# Mutating an antibody Fv against a sigma-70 ECF-like domain

The target was an RNA polymerase sigma-70 ECF-like HTH domain-containing protein from Novipirellula artificiosorum, and the sequence used may be a single domain of it. The binder was an antibody Fv.

Target sequence: MRRIKLLSDEALESLAEAAVPISAELSERRTALSDCLKKLPSSDHDLIRQKYFEGLSVGEMSIRLGRSTHAIYRELSKVHGLLLRCVKRASTEVLS

Starting design: VH: QVQLVQSGAEVKETGESLNISCKVSGNSFIFLFFSWVRQMPGNGLEWMGRIVPAESYTNYRPSFQGHVTISADKSTSTAYLQWRSLKASDTAMYYCAREGVYYDDDSDSTGGLEIWGQGTMVTVSS VL: EIVMTQSPLTLPVTPGAPASISCRSSQSILDDDGNTYLDWYLQKPGQSPQLLIYLVSNRASGVPDRFSGSGSGTDFTLKISRVEAEDVGVYYCMQNLDKIDFGQGTRLEIK

The predicted pose of the binder on its target:
């Protein structure tokens, strides 16, 4: 059985607000973000899944992964940057 | 260009409260680390603690835990350092600094405390 | 708390000569991600600190290539191949694995 309904549109929007703070239309931003999530390496995708889709706190992720909370926030910051750049490129390609 | 602009110099007396601020220009406030660093007169740099504003997550050097409060306001993109009761030993220069974003093989990314405020001088007299 | 020990604490240098500053950590600062979180900062007189080197050996943007960092384990080195007058100031190593600890600083002086 797939976990296709593990997360809601609210989780995807929370990630978009945290990582992709651009003024694009919300539905367009969600679509681009969803496509960009598919492009992440599996380890980066797992971090986003745990944080936003499973709803784990960084403290819970720290225990699960055996890493400090600082290390997890550092890695999340990197992944958010990757997602922001990816969404900006997708938005530029659509407009052009 | 991202800048950190700190509030102005303060001259206070022992026992007074104080709130100094560090405002971020631009839209780089999300999952970033903002640190406060103390430099007592004639001395080196001493890290006090950090905040992740998006989560209001704070991490303190134990010697500062309970003496200062680090907070942030996302709506104004401002980080704060607060004392409830100043001591004469709080006389120092206080810097805020933002940690850079690490990228694999990306020449545009940096690590560490990439951006620093201009500093806030706090003078506490007895 | 990780103790960061710098040597020397004062470094007088003739202009154009090389300089070398040592930093030793009391324990490993290698993270599980394979990175060693060791940075170098310069504080010029009357200025805020500025980042020079991150992750042991990467120069920050705008830092001249006469600055280089190296090291592994607990022993790290900042080198300046040819010291210039603008390099005067205090150099700090810093670990950033979880919390932050600075070294005591090395004051570089032109003699």
């Amino acid at each position: 059985m797939r976990r296709i309904k593990l997360l809601s549109d609210e989780a995807l929007e929370s990630l978009a607000e945290a990582a992709v703070p651009i003024s694009a239309e919300l539905s367009e931003r969600r679509t681009a973000l969803s496509d960009c999530l598919k492009k992440l390496p599996s380890s980066d995708h797992d971090l986003i899944r745990q944080k936003y889709f499973e709803g784990l706190s960084v403290g819970e992720m720290s225990i699960r992964l055996g890493r400090s909370t600082h290390a997890i926030y550092r890695e999340l910051s990197k992944v958010h940057g990757l997602l922001l750049r990816c969404v900006k490129r997708a938005s530029t390609e659509v407009l052009s | 260009q991202v800048q950190l602009v700190q509030s102005g110099a303060e001259v206070k007396e022992t026992g007074e409260s104080l709130n100094i601020s560090c405002k971020v220009s631009g839209n780089s406030f999300i999952f970033l680390f903002f640190s406060w660093v103390r430099q007592m007169p004639g001395n080196g740099l001493e890290w006090m603690g950090r905040i992740v504003p998006a989560e209001s997550y704070t991490n303190y050097r134990p010697s500062f835990q309970g003496h200062v409060t680090i907070s942030a306001d996302k709506s104004t993109s401002t980080a704060y350092l607060q004392w409830r009761s100043l001591k004469a030993s709080d006389t120092a220069m206080y810097y805020c600094a933002r940690e850079g974003v690490y990228y694999d093989d990306d020449s545009d990314s940096t690590g560490g405390l990439e951006i620093w405020g201009q500093g806030t001088m706090v003078t506490v007299s007895s | 708390e990780i103790v960061m020990t710098q040597s020397p604490l004062t470094l007088p240098v003739t202009p154009g000569a090389p300089a070398s500053i040592s930093c030793r950590s009391s324990q490993s600062i290698l993270d599980d991600d394979g990175n060693t979180y060791l940075d170098w900062y310069l504080q010029k007189p009357g200025q805020s600190p500025q980042l020079l080197i991150y992750l042991v050996s990467n120069r920050a943007s705008g830092v001249p290539d006469r600055f280089s960092g190296s090291g592994s384990g607990t022993d790290f080195t900042l080198k300046i191949s040819r010291v210039e007058a603008e390099d005067v100031g205090v150099y700090y190593c810093m670990q950033n694995l979880d919390k932050i600890d600075f070294g005591q600083g090395t004051r570089l002086e032109i003699k």

All structures and outcomes described here came from computation, and none was measured in the laboratory. Numbering runs sequentially along each chain and follows no antibody scheme. Binder residues are marked VH or VL, and the rest belong to the target.

The starting design sat mainly along the helical stretch from target Thr69 to Arg85. VH Phe31, Phe33, Val52 and Tyr57 gathered around target Tyr73, while VH Glu55 leaned on the same ring and formed a salt bridge with target Lys51. VH Arg50 hydrogen-bonded to target His70. Target Arg74 was met by both chains, including salt bridges from VH Glu99 and VL Asp31. Further along, VH Val101, Tyr102 and Tyr103 of CDR-H3 covered target Lys78, Gly81 and Arg85. This design was the first running best.

Round 1. Tyrosine in place of VL Asp32, in CDR-L1, left predicted affinity about the same. The aspartate had only grazed target Gly66, and the tyrosine did little more, brushing Gly66 and Arg67. Elsewhere, VH Ile30 lost touch with target Ala18. A position so far out on the rim probably offered the ring little surface to bury. The mutation was not kept.

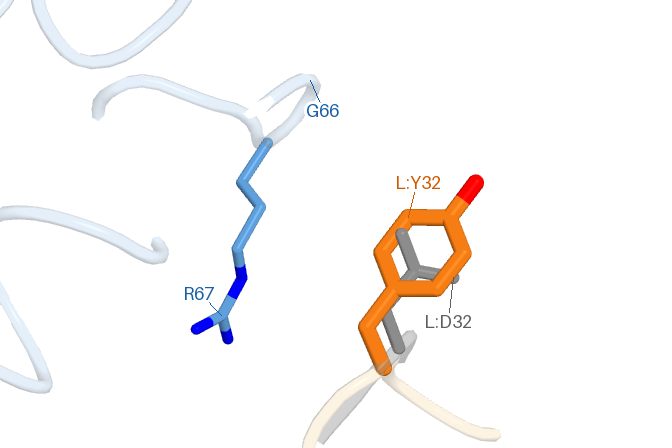
Tyrosine (orange) in place of VL Asp32 (gray), with target Gly66 and Arg67 in blue. Throughout, dashed lines are the polar contacts of just the one model drawn; the description keeps to bonds found in a majority of the models.

Round 2. Glutamine in place of VL Asp98, in CDR-L3, was predicted to be tolerated, with no gain. The aspartate had rested against target Ser68 and made a backbone hydrogen bond to His70, whereas the glutamine simply lay against His70. Neighbouring contacts shuffled, and the positive charge of VH Arg50 came close to that of target Arg74. The acid at this position seemed dispensable, but the running best stayed as it was.

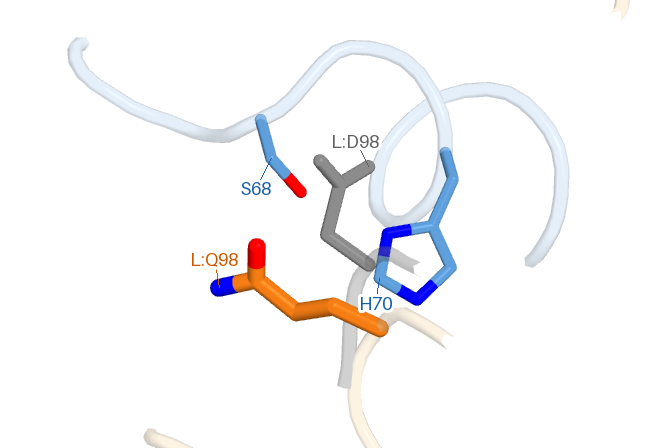
Glutamine in place of VL Asp98, shown with target Ser68 and His70.

Round 3. With asparagine in place of VH Phe33, in CDR-H1, the design was far less likely to bind, by the model. The phenylalanine had packed against target His70, Tyr73 and Arg74, in the middle of the site. The mutant could not be placed reliably on the target, so its contacts could not be read. A small amide presumably failed to fill the space that a broad ring had occupied between those three side chains. Phe33 was retained.

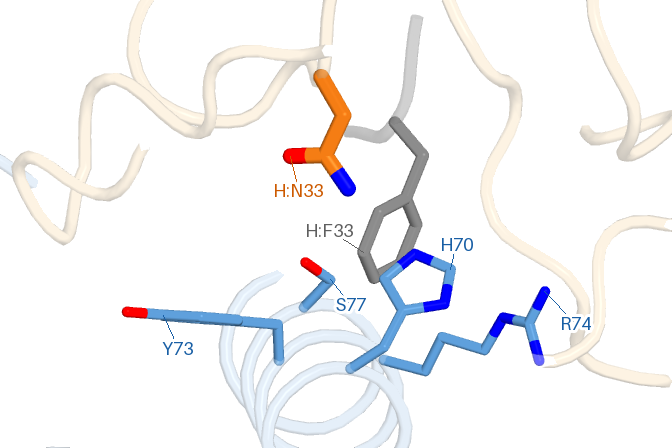
Asparagine in place of VH Phe33, with target His70, Tyr73, Arg74 and Ser77.

Round 4. Phenylalanine in place of VH Val52, in CDR-H2, raised predicted affinity. Valine had touched only target Tyr73, and the larger ring reached Ser77 as well. VH Val101 also gained contact with Ser77, while VH Phe31 gave up its packing on Tyr73 and Ser77, and VH Phe33 its packing on Arg74. The cluster had rearranged, and the likely benefit was a better aromatic fit against Tyr73. This design became the running best.

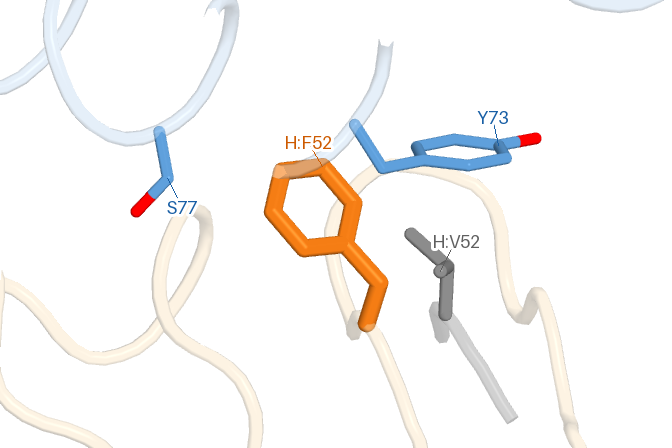
Phenylalanine in place of VH Val52, beside target Tyr73 and Ser77.

Round 5. Tryptophan in place of VL Asp31, in CDR-L1, was predicted to be damaging. The aspartate's salt bridge with target Arg74 gave way to packing on Ala71, and VL Asn96 picked up a hydrogen bond to Arg74. That exchange apparently did not pay. With target Arg67 and Arg74 both nearby, a small acid may suit this spot better than a bulky neutral ring. The mutation was dropped.

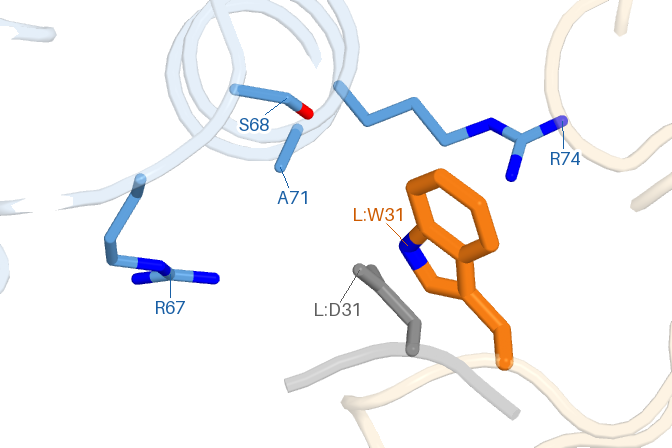
Tryptophan in place of VL Asp31, with target Arg67, Ser68, Ala71 and Arg74.

Round 6. Valine in place of VH Glu55, in CDR-H2, sent predicted affinity far lower. Glutamate had done two jobs, pairing with target Lys51 and lying against Tyr73. The valine design yielded no trustworthy binding arrangement. Valine has neither a charge nor a side-chain hydrogen-bond acceptor, which suggested that this position needed polar chemistry. The running best was unchanged.

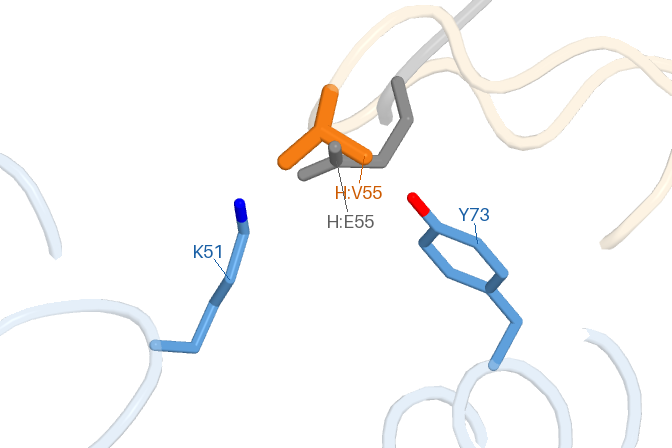
Valine in place of VH Glu55, shown with target Lys51 and Tyr73.

Round 7. Three mutations came together: aspartate in place of VH Ser28, aspartate in place of VH Glu55, and serine in place of VL Asp32. The combination was predicted to be advantageous. VH Asp55 still packed on target Tyr73 and now hydrogen-bonded to it, although the salt bridge to Lys51 was absent from this structure. VH Ser28 had skimmed target Leu84, and its replacement found no consistent partner. VL Ser32 just reached target Arg67, where the aspartate had grazed Gly66. The clearest contact change was at VH position 55, but no mutation was tested alone, so none could take the credit. All three entered the running best.

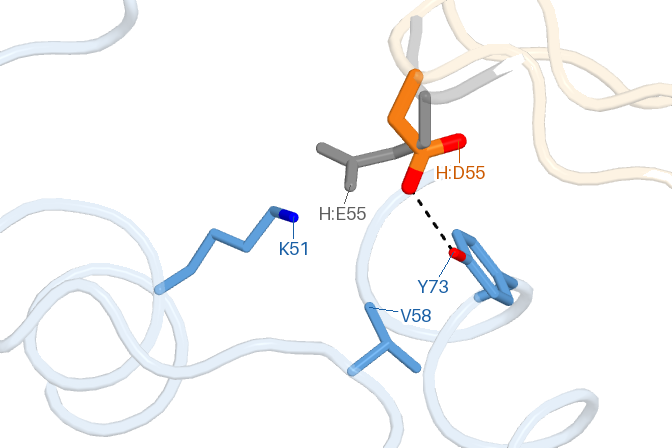
Aspartate in place of VH Glu55, with target Lys51, Val58 and Tyr73, and the old binder laid onto the new pose.

Round 8. Lysine in place of VH Ser107, in CDR-H3, made the design neither more nor less likely to bind, by the model. Neither side chain held a lasting contact with the target, which probably explains why an added positive charge mattered so little. The serine was kept.

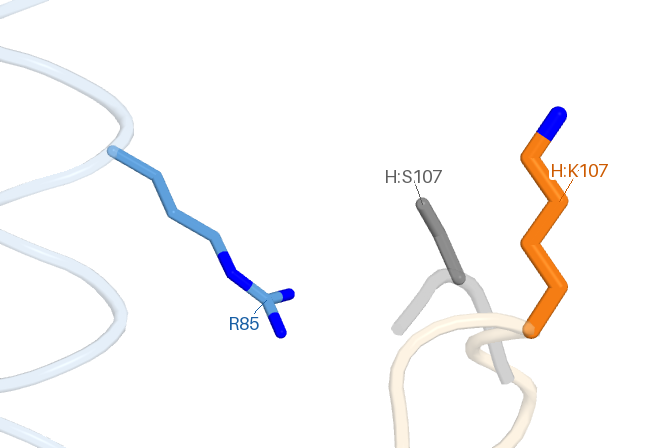
Lysine in place of VH Ser107, shown with target Arg85.

Round 9. Tyrosine in place of VH Phe33, glycine in place of VH Tyr103 and glutamine in place of VL Leu97 were together predicted to be tolerated, without improvement. VH Tyr33 kept a ring against target Tyr73 and traded packing on His70 for a hydrogen bond to it. VH Tyr103 had spread over target Lys78, Gly81, Leu82 and Arg85, but glycine scarcely reached Lys78. VL position 97 stayed in faint contact with target His70 and Arg74. Among other shifts, VH Asp104 gained a salt bridge with target Arg85, and VL Asp31 lost its bridge with Arg74. Gains and losses may have cancelled, and none of the three was carried forward.

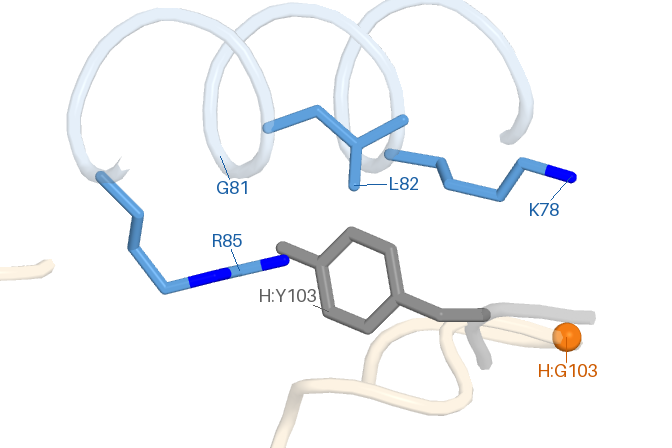
Glycine in place of VH Tyr103, with target Lys78, Gly81, Leu82 and Arg85.

Round 10. Valine in place of VH Phe52, aspartate in place of VH Tyr103 and tyrosine in place of VL Leu97 gave a lower predicted affinity. The binder shifted on the target. VH Val52 still touched target Tyr73, VH Asp103 kept only the packing on Lys78, and VL Tyr97 made no steady contact. VL Asp31 exchanged its salt bridge with target Arg74 for a hydrogen bond to Ser68. Undoing the round 4 mutation was a plausible cause, but this round could not separate the three. The set was discarded.

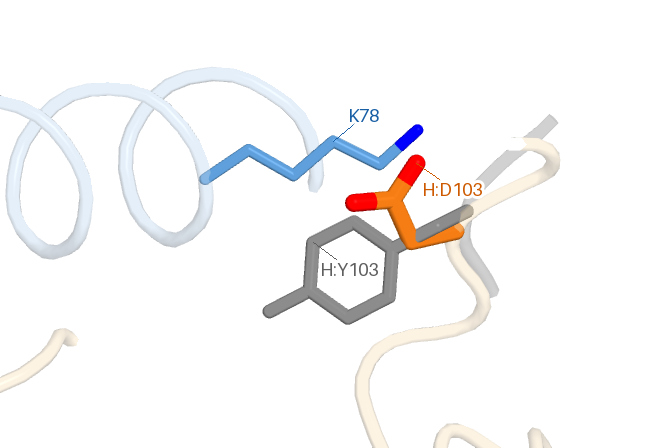
Aspartate in place of VH Tyr103, with target Lys78 and the old binder laid onto the new pose.

Round 11. With tyrosine in place of VH Glu99, in CDR-H3, the design was less likely to bind, by the model. Glutamate had formed a salt bridge with target Arg74, which the tyrosine hardly touched. VH Tyr103 also lost its packing on target Lys78. As in round 5, replacing an acidic partner of Arg74 with an aromatic ring was costly, probably because the arginine's charge was less well compensated. Glu99 stayed.

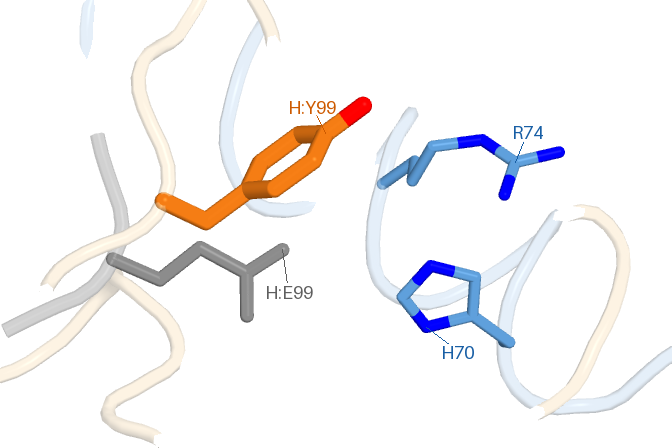
Tyrosine in place of VH Glu99, shown with target His70 and Arg74.

Round 12. Aspartate in place of VH Tyr103, this time alone, left predicted affinity essentially level. The tyrosine's packing on target Gly81, Leu82 and Arg85 disappeared, but the aspartate stayed against Lys78 and formed a salt bridge with it. Charge pairing may have made up for the lost surface. This also suggested that the decline in round 10 involved one or both of the other mutations. The running best kept its tyrosine.

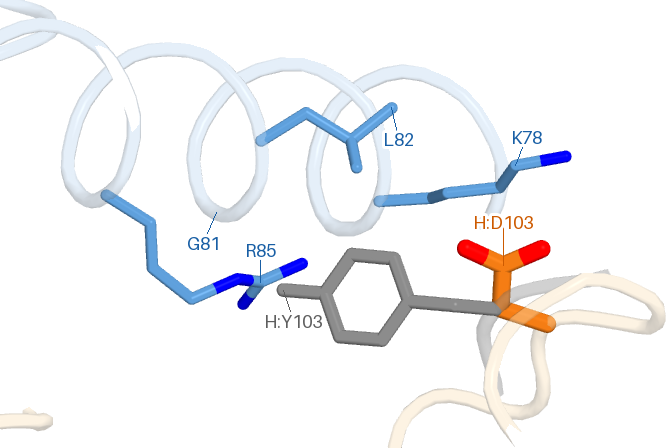
Aspartate in place of VH Tyr103, with target Lys78, Gly81, Leu82 and Arg85.

Round 13. Leucine in place of VH Asp55 was predicted to be severely damaging. The aspartate had both hydrogen-bonded to target Tyr73 and packed against it, and with leucine no dependable complex emerged. Leucine is close to aspartate in size and shape, so the loss of the carboxylate was the likeliest reason. That reading also fitted valine in round 6. Asp55 was retained.

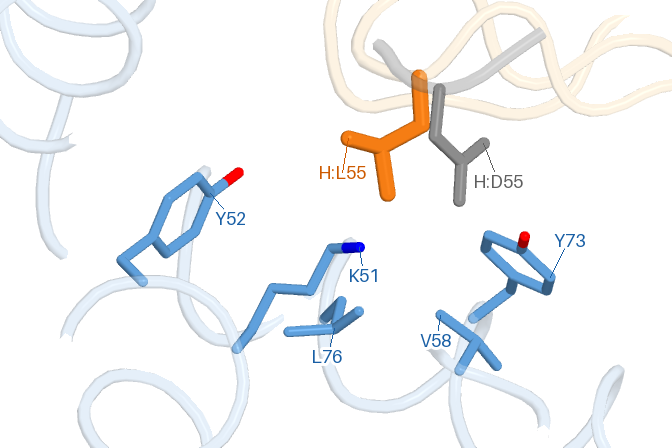
Leucine in place of VH Asp55, with target Lys51, Tyr52, Val58, Tyr73 and Leu76.

Round 14. Isoleucine in place of VH Val101, in CDR-H3, had no clear effect on predicted affinity. Both side chains lay against target Ser77 and Lys78, so the extra carbon found no new partner. Target Arg74 gained packing from VH Tyr102 and hydrogen bonds from VL Tyr37 and the backbone of VL Leu97. The contacts did not explain why these additions brought no benefit. The mutation was not adopted.

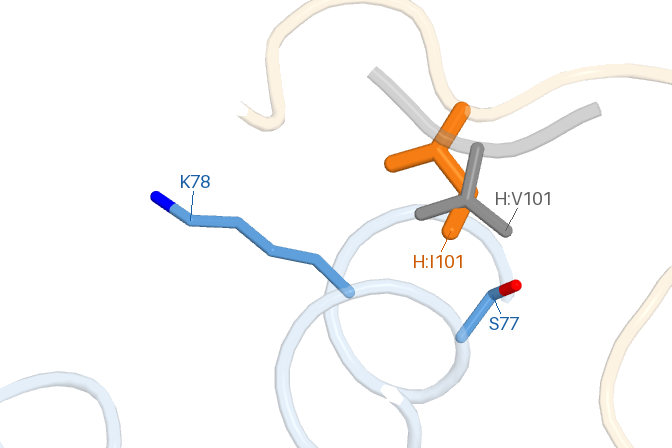
Isoleucine in place of VH Val101, beside target Ser77 and Lys78.

Round 15. Tyrosine in place of VH Arg50, in CDR-H2, made the design more likely to bind, by the model. Like the arginine, the tyrosine both packed on target His70 and hydrogen-bonded to it. Around it, VH Glu99 gained a hydrogen bond to His70, VH Tyr57 settled against target Thr69, and VH Tyr102 against Arg74. VH Val101 lost contact with target Ser77, and VL Asp31 lost its salt bridge with Arg74, so that particular pair was not essential. Tyrosine may have helped by preserving the His70 contacts while removing a positive charge from an interface facing a basic surface. This design became the running best.

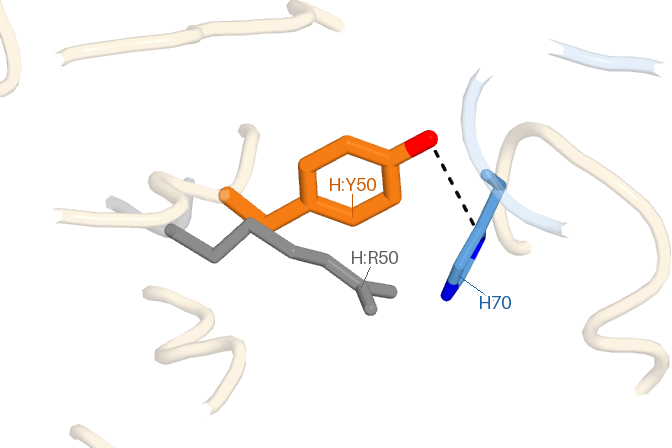
Tyrosine in place of VH Arg50, shown with target His70.

Round 16. Proline in place of VH Leu32, in CDR-H1, lowered predicted affinity sharply. Both residues made only glancing contact with target Ser77, so the direct contact did not account for the drop. Elsewhere, VH Tyr57 lost target Thr69, VH Val101 lost Lys78, and VH Tyr102 moved from Arg74 to Lys78. Proline restricts the backbone and lacks an amide hydrogen, so it may have disturbed the loop that positions VH Phe31 and Phe33. The leucine was kept.

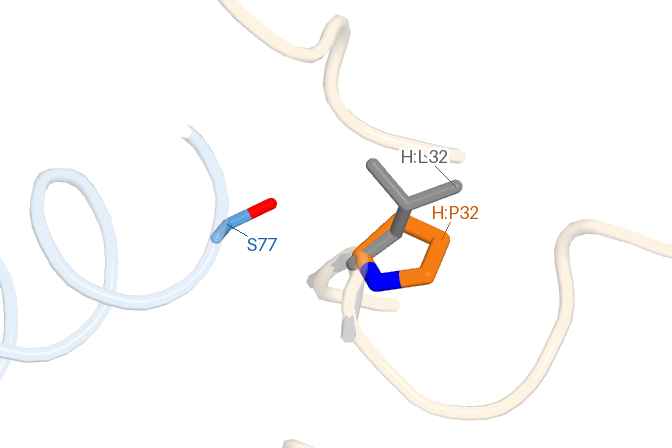
Proline in place of VH Leu32, shown with target Ser77.

The best design overall was the one from round 15, carrying VH Asp28, Tyr50, Phe52 and Asp55 together with VL Ser32. By the model, it was far more likely to bind than the starting design, and its interface was predicted with confidence.

Final design: VH: QVQLVQSGAEVKETGESLNISCKVSGNDFIFLFFSWVRQMPGNGLEWMGYIFPADSYTNYRPSFQGHVTISADKSTSTAYLQWRSLKASDTAMYYCAREGVYYDDDSDSTGGLEIWGQGTMVTVSS VL: EIVMTQSPLTLPVTPGAPASISCRSSQSILDSDGNTYLDWYLQKPGQSPQLLIYLVSNRASGVPDRFSGSGSGTDFTLKISRVEAEDVGVYYCMQNLDKIDFGQGTRLEIK

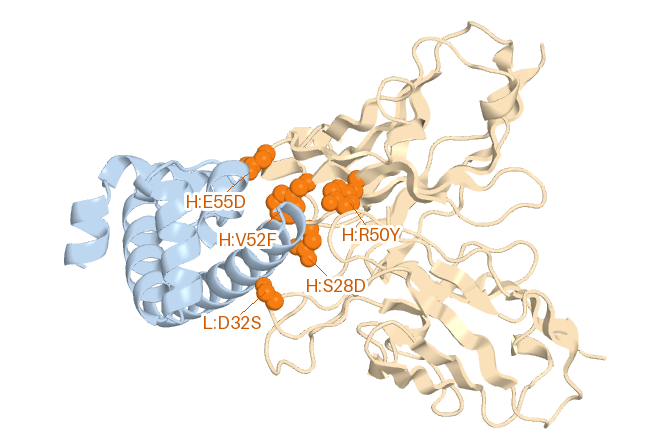
The whole final complex, with the target in pale blue, the binder in pale orange and the side chains that differ from the start as orange spheres.

For this target, the predictions favored aromatic side chains around target His70 and Tyr73: phenylalanine at VH 33 (tyrosine was tolerated in one combination), tyrosine at VH 50 and phenylalanine at VH 52. They also favored acids facing the target's basic residues. In the final structure, VH Asp55 paired with target Lys51 and hydrogen-bonded to Tyr73, VH Glu99 paired with Arg74, and VL Asp31 paired with Arg67. VH Asp104, Asp106 and Asp108 met target Lys78 and Arg85, although those three were never mutated.

The predictions left more freedom at VH 101, 103 and 107 and at VL 32 and 98, where single mutations made little difference. They weighed against an aromatic ring replacing the acid at VH 99 or VL 31, and most heavily against an aliphatic side chain at VH 55, a small polar one at VH 33, and proline at VH 32.